# Mutating a minibinder against a bacterial AMP-binding protein

A tryptophan stands out on one helix of our target, a bacterial AMP-binding protein. With neighbouring leucine, tyrosine and histidine side chains, it forms a largely nonpolar surface on which a 67-residue minibinder rests its third helix.

Target sequence: MKSPSEILPAAAQRYGDKVALIYGGRSFSFNELNDASDRIATALVDRGVRPGQTVSLFSQNRWEWLAAYHGALKAGAVVNPVNVMLTAEELAYVLSDCGSVALFRRCRAGPRRTCPGRAIT

Starting binder: GPPELRVEFPDGEDPELIRRGLEYARRYPDQFPGLAAASDEEDLDRLSFQQLQLLALIAAAAADEEQ

Predicted starting complex, target first:
Amino acid sequence: MKSPSEILPAAAQRYGDKVALIYGGRSFSFNELNDASDRIATALVDRGVRPGQTVSLFSQNRWEWLAAYHGALKAGAVVNPVNVMLTAEELAYVLSDCGSVALFRRCRAGPRRTCPGRAIT
Amino acid sequence: GPPELRVEFPDGEDPELIRRGLEYARRYPDQFPGLAAASDEEDLDRLSFQQLQLLALIAAAAADEEQ
């Protein structure tokens, strides 16, 4: 089996429009998740994330978490999934301790993000 | 209650594909830290949702390569 960054693309090549995930009564195909992860990877690279750097994911259990996880892998990042129950102070400590250079944040259902995204420098 | 969130195993929850998925995750512990520590005897009900999502995708990707 190929590298971790190739897992979702390989699954999408094989299963295409088959359902991979159900969230809130919506079905998401392997292709849809793969395409979303490509967009997230592009966004991370455009923001200066480079291979080997750490990207932290602060997101509740949502389909966007999976897309962000694989997007960060495609950008060559090390992914750090963070417990969403952490306070702001605990989160800041974790991000500093792991050397995270970007934070993907999706904490509420709905049309917008309400948690600030932060890069840790 | 929270929105229904389910992960689909397109070839089912085959114990052999699950075992191979866990073995794969152990080869990349920095990319799968919580999942890489899971035992081969780990009950799927004990995995976090995020771990289950990752395992399902690894198993789906592996289904054809290991015929």
């Amino acid at each position: 089996m190929k590298s971790p960054s190739e897992i979702l693309p390989a699954a999408a090549q094989r299963y295409g429009d088959k359902v991979a995930l159900i969230y809130g009564g919506r079905s998401f195909s392997f292709n849809e998740l793969n395409d979303a992860s490509d967009r997230i990877a592009t966004a991370l690279v455009d923001r200066g994330v480079r291979p080997g750097q750490t990207v932290s994911l602060f997101s509740q259990n949502r389909w966007e978490w999976l897309a962000a996880y694989h997007g960060a892998l495609k950008a060559g990042a090390v992914v750090n999934p963070v417990n969403v129950m952490l306070t702001a102070e605990e989160l800041a400590y974790v991000l500093s301790d792991c050397g995270s250079v970007a934070l993907f944040r999706r904490c509420r259902a709905g049309p917008r993000r309400t948690c600030p995204g932060r890069a840790i420098t | 209650g929270p929105p229904e969130l389910r992960v689909e195993f397109p070839d089912g929850e085959d114990p052999e594909l699950i075992r191979r998925g866990l073995e794969y995750a152990r080869r990349y512990p920095d990319q799968f830290p919580g999942l890489a520590a899971a035992s081969d005897e780990e009950d799927l009900d004990r995995l976090s949702f995020q771990q289950l999502q990752l395992l399902a995708l690894i198993a789906a990707a592996a289904a054809d390569e290991e015929q």

Nothing here is measured at the bench: every structure and every effect on binding is a computed prediction.

At the outset, binder Q50, L54 and L57 lie across that tryptophan, W65, and target L66, Y69 and H70. Binder Y24, Y28 and F32 cover the target's N-terminal segment, while the binder's first strand and its flanking loops run beside target A20 to G24.

## Step 1: V7P and F49D

Binder V7, in the first strand, only grazes target A20 and L21. Binder F49, in the third helix, rests against target L21 and N61. Benchmarked against the starting design, the double mutant ranks higher for predicted binding, and both mutations are carried forward.

The proline touches the target as lightly as the valine did, while D49 trades the ring's packing for a hydrogen bond to target N61. Binder Q50 now reaches that asparagine too. A polar partner may suit its amide better, or proline may stiffen the binder's backbone, but we cannot separate the two effects.

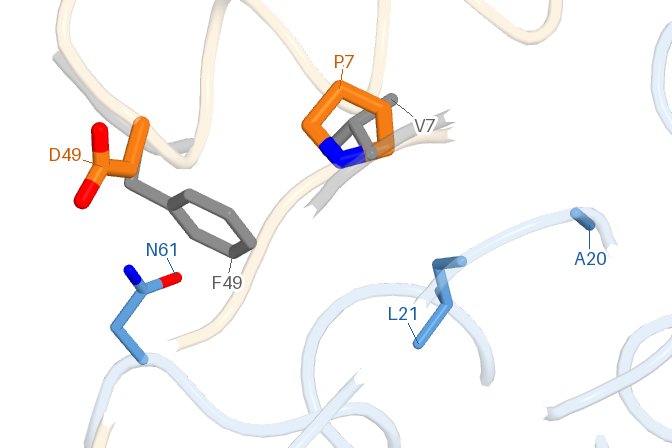
F49D and V7P beside target A20, L21 and N61, with old side chains in gray, new ones in orange and target residues in blue. Throughout, dashed lines are the polar contacts of just the one model drawn; a bond that most other predictions lack is treated as absent in the text.

## Step 2: P7E

The new binder proline, in glancing contact with target A20 and L21, becomes glutamate. The modelled interaction with the target suffers badly, and P7 stays.

The variant cannot be placed with confidence, so there are no new contacts to read. Plausibly, glutamate loosens the backbone or brings a charge too near nonpolar target side chains.

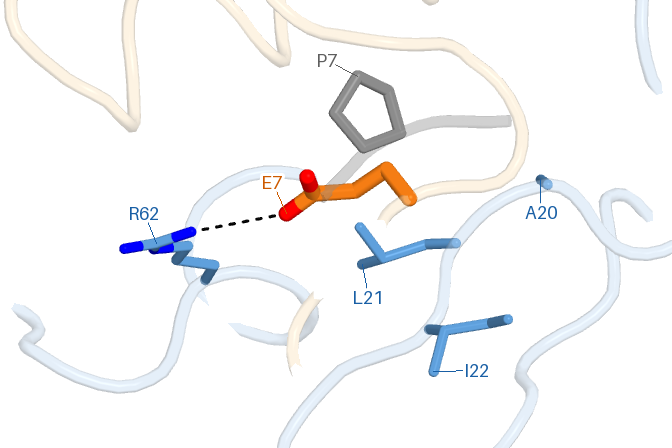
P7E near target A20, L21, I22 and R62.

## Step 3: Q50V

Binder Q50, in the third helix, lies against target N61 and W65. The bottom line on Q50V is poorer predicted binding, so the glutamine is retained.

Valine still touches both residues, but elsewhere binder E4 and Q31 lose their hydrogen bonds to the backbones of target G24 and A77, respectively. A short, branched side chain may seat the helix differently from a long, flexible amide.

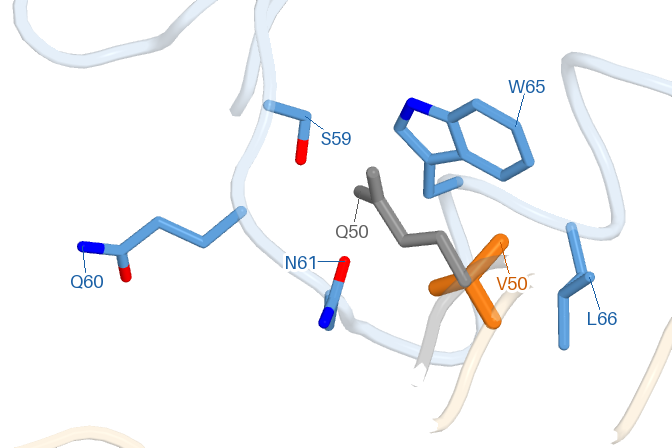
Q50V among target S59, Q60, N61, W65 and L66.

## Step 4: A62K

Binder A62, in the loop after the third helix, hardly reaches target M1. Against the best design so far, A62K ranks higher for computed binding and is adopted.

The lysine makes real contact with target M1, probably because its long aliphatic stem spans a gap that alanine cannot. The gain comes even though binder F32 slips off target Y69 and binder Q31 loses its bond to target A77.

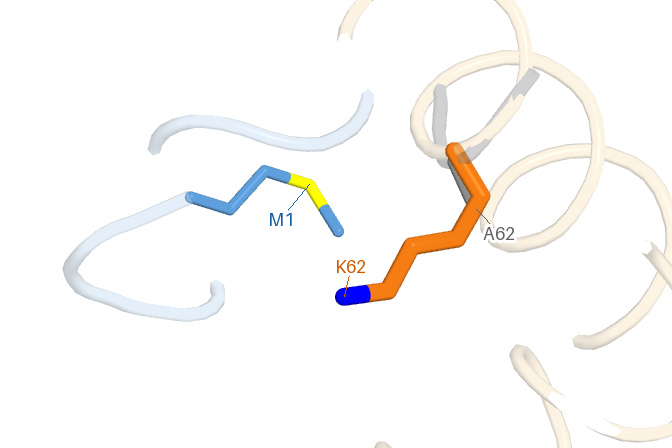
A62K next to target M1.

## Step 5: P7E with K62 in place

Binder P7, still just brushing target A20 and L21, is changed to glutamate in the updated design. The predicted interaction again suffers severely, and the mutation is dropped.

No reliable arrangement of the complex emerges. The repeat suggests that a residue can matter, perhaps through backbone shape, while making very little contact.

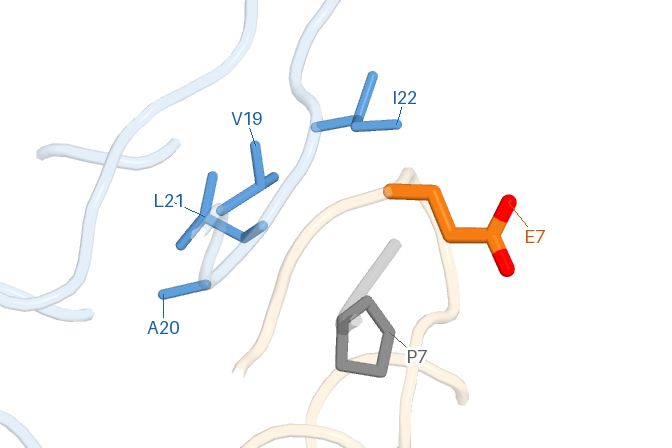
P7E laid onto the earlier design's pose, near target V19, A20, L21 and I22.

## Step 6: L54I

Binder L54, in the third helix, nestles against target W65, L66 and Y69. The verdict on L54I is much poorer expected binding, so leucine stays.

The binder's position on the target becomes uncertain. Isoleucine has leucine's volume but branches next to the backbone, so I infer that this aromatic surface demands a particular shape as well as hydrophobicity.

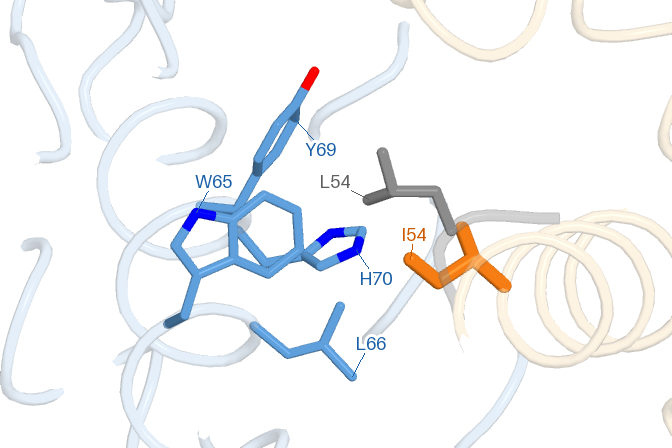
L54I laid onto the earlier design's pose, with target W65, L66, Y69 and H70.

## Step 7: Q50R

Arginine replaces binder Q50 where it meets target N61 and W65. Compared with the best design so far, the variant ranks far lower for predicted binding and is set aside.

There is no trustworthy complex to inspect. Arginine can stack on tryptophan, but here it may be too long, and its charge could be unwelcome near target R62.

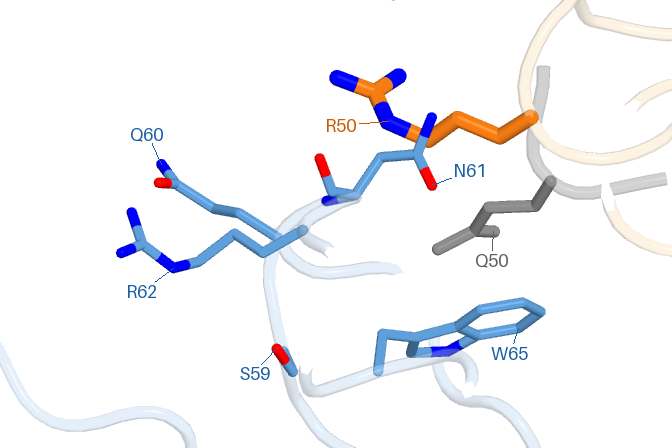
Q50R laid onto the earlier design's pose, with target S59, Q60, N61, R62 and W65.

## Step 8: E4Q and Y24I

Binder E4, in a loop, skims target I22, Y23 and G24. Binder Y24, in the first helix, contacts target M1, P4 and I7 and hydrogen-bonds to the backbone of target S3. With E4Q and Y24I together, the computed interaction suffers heavily, and neither is kept.

The variant has no convincing placement. Isoleucine lacks both the ring and the hydroxyl, which makes Y24I the natural suspect, but the pairing leaves the blame unassigned.

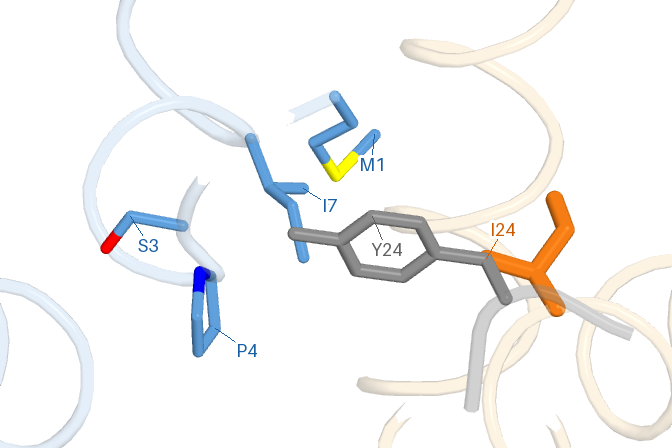
Y24I beside target M1, S3, P4 and I7.

## Step 9: Q50H

Binder Q50, still against target N61 and W65, now becomes histidine. The upshot is much poorer predicted binding, and glutamine remains.

This complex is too uncertain to yield contacts. Since valine, arginine and histidine all fall short, the position seems to prefer a slender, neutral, polar side chain of glutamine's length.

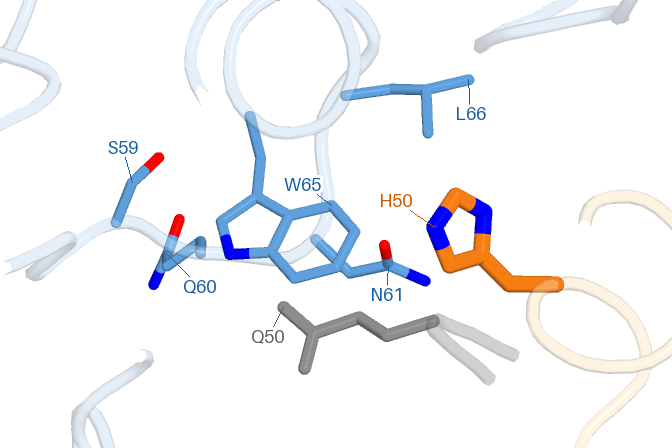
Q50H laid onto the earlier design's pose, with target S59, Q60, N61, W65 and L66.

## Step 10: A61S

Binder A61 ends the third helix and touches target M1 and I7. Set against the best design so far, A61S ranks higher for modelled binding and is carried forward.

Serine keeps target I7, picks up A11, and hydrogen-bonds through its own backbone to target R14. Binder Y24 and Q31 gain bonds to the backbones of target K2 and A77, and binder R27 meets target M1 as binder K62 leaves it. Losses include a salt bridge from binder D11 to target R14. This looks more like a favorable resettling than a direct contribution from the hydroxyl.

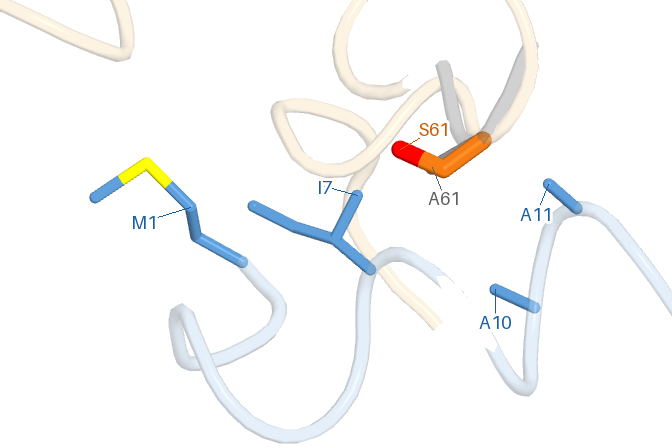
A61S among target M1, I7, A10 and A11.

## Step 11: L54M

Methionine replaces binder L54, which at this point rests on target W65 and Y69. The predicted interaction suffers, so leucine is retained.

M54 keeps those contacts and extends to target H70, while binder Q31 loses its bond to target A77. Methionine's flexibility probably lets it fit where isoleucine struggles, though less snugly than leucine.

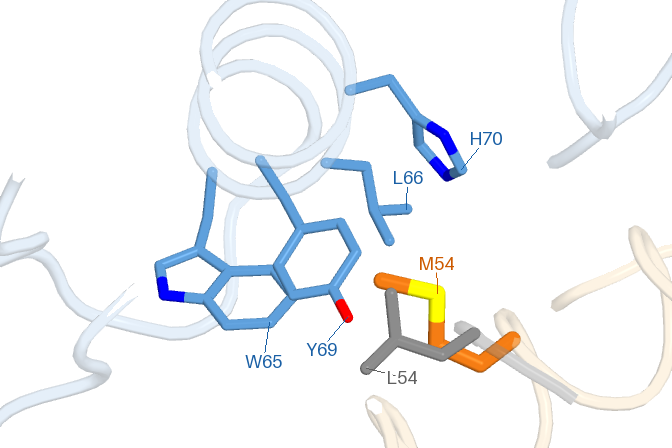
L54M against target W65, L66, Y69 and H70.

## Step 12: F9L

Binder F9 sits in a loop and has no lasting contact with the target. The bottom line on F9L is improved predicted binding, and it joins the design.

Leucine makes no steady contact either. Elsewhere, binder D30 settles against target V78 and forms a backbone hydrogen bond with V79, while binder P10, D11 and I58 lose interactions with target F30, Y15 and I7, respectively. The effect appears indirect, perhaps through the binder's internal packing.

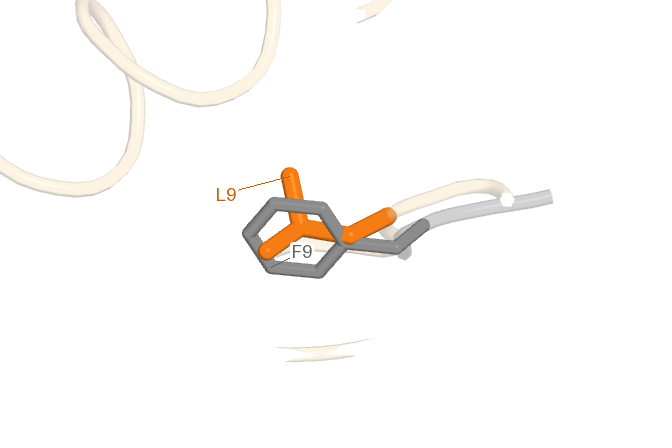
F9L, with no target residue close enough to be drawn.

## Step 13: K62L

Binder K62 now lies against target R14, despite their like charges. Benchmarked against the best design so far, K62L ranks lower for predicted binding, and lysine stays.

Leucine removes the repulsion but finds no stable partner, and the hydrogen bonds from binder A60 to target R14 and from binder D30 to target V79 disappear. Lysine's reach, which both alanine and leucine lack, may outweigh its awkward charge.

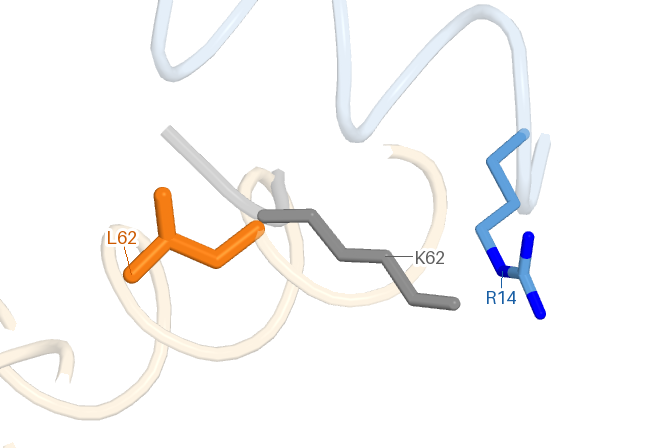
K62L near target R14.

## Step 14: D30R and L54A

Binder loop residue D30 touches target V78 and pairs backbones with V79, while binder L54 covers target W65 and Y69. With D30R and L54A, the modelled interaction suffers greatly, and both are discarded.

No dependable binding mode is found. Alanine would presumably leave a hollow over the aromatic rings, consistent with the earlier sensitivity of position 54, but the charge reversal could also contribute.

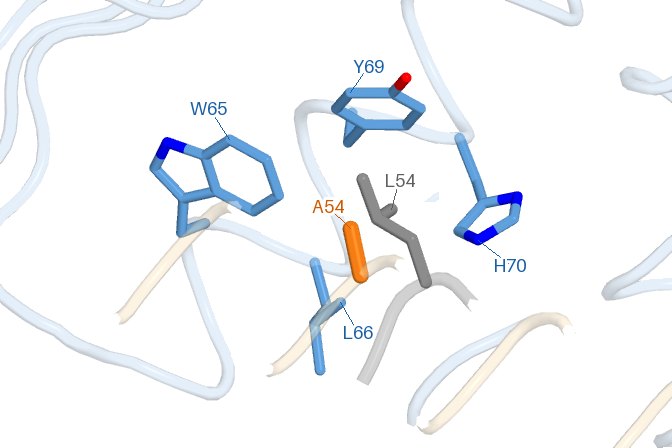
L54A facing target W65, L66, Y69 and H70.

## Step 15: Y28F and L44V

Both binder residues are in loops: Y28 leans on target P4, and L44 has no regular partner on the target. The net result of Y28F with L44V is essentially unchanged predicted binding, and neither is taken forward.

F28 still rests on target P4, which suggests that the ring suffices for this contact. V44, like the leucine, stays out of the interface.

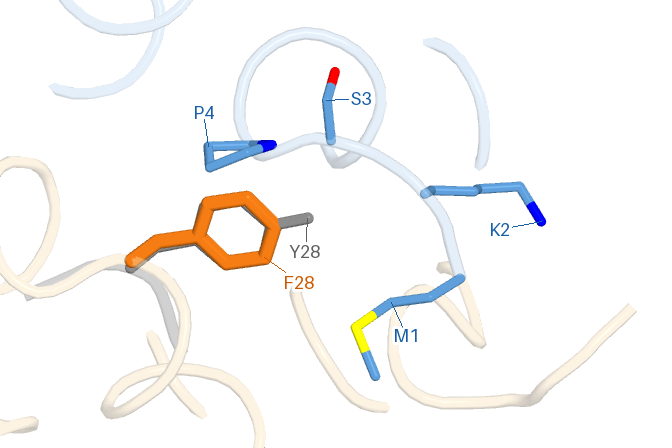
Y28F beside target M1, K2, S3 and P4.

## Step 16: Y24F

Binder Y24 contacts target M1 and I7 and hydrogen-bonds to the backbone of target K2 and S3. Relative to the best design so far, Y24F ranks far lower for computed binding, so tyrosine is kept.

The ring still lies against target K2, S3, P4 and I7, but the hydrogen bonds are gone, as is binder D30's hold on target V78 and V79. Only the hydroxyl has been removed, so it probably anchors the target's N-terminal backbone in a way that packing cannot.

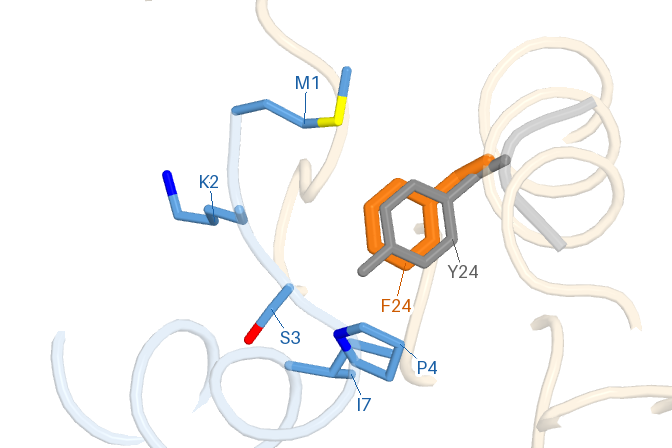
Y24F among target M1, K2, S3, P4 and I7.

## Step 17: Q51L

Binder Q51 belongs to the third helix but makes no consistent contact with the target. With Q51L, the predicted interaction suffers sharply, and the mutation is rejected.

The binder can no longer be positioned reliably, and the interface contacts do not explain why.

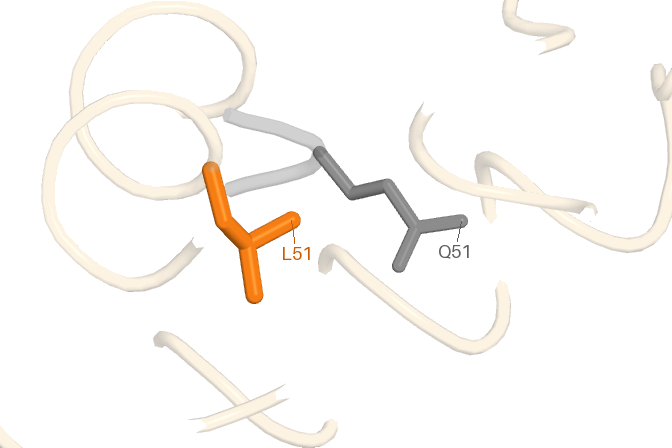
Q51L, with no target residue near enough to be drawn.

## The design with V7P, F9L, F49D, A61S and A62K

The overall best is the design from step 12. It ranks far above the start for predicted binding, and its interface is modelled with confidence.

Final binder: GPPELRPELPDGEDPELIRRGLEYARRYPDQFPGLAAASDEEDLDRLSDQQLQLLALIAASKADEEQ

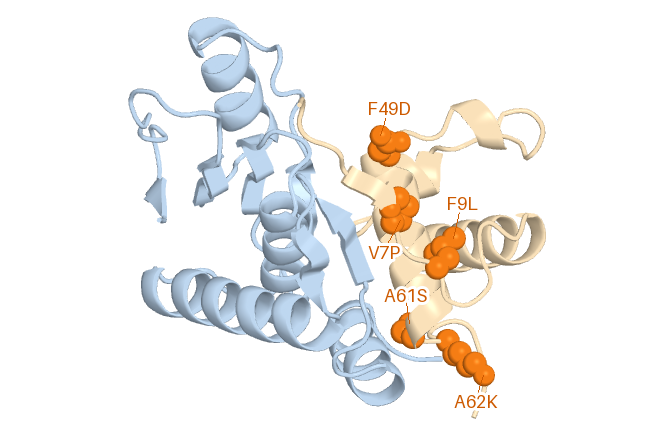
The whole final complex, with the target in pale blue, the binder in pale orange and the side chains that differ from the start as orange spheres.

## What this target wants from a binder

The predictions favor a helix that presents glutamine at binder position 50 to target N61 and W65, and leucine at 54 to target W65 and Y69. Binder Q53 and L57 extend that surface, and binder Q31 and F32 bridge target P4 and L73, though these go untested. At the target's N-terminus, the models want tyrosine at binder position 24, hydroxyl included, whereas an aromatic ring appears enough at 28.

Around the edges of the binder, they favor serine at 61, a long lysine at 62 and leucine at 9. Proline at 7 and aspartate at 49 are supported only as a pair, and neither is among the final design's firm contacts.

The changes to avoid, by these predictions, are glutamate at binder position 7, loss of the hydroxyl at 24, branched, ring-shaped or positively charged replacements at 50, leucine at 51 or 62, and even conservative substitutes for the leucine at 54.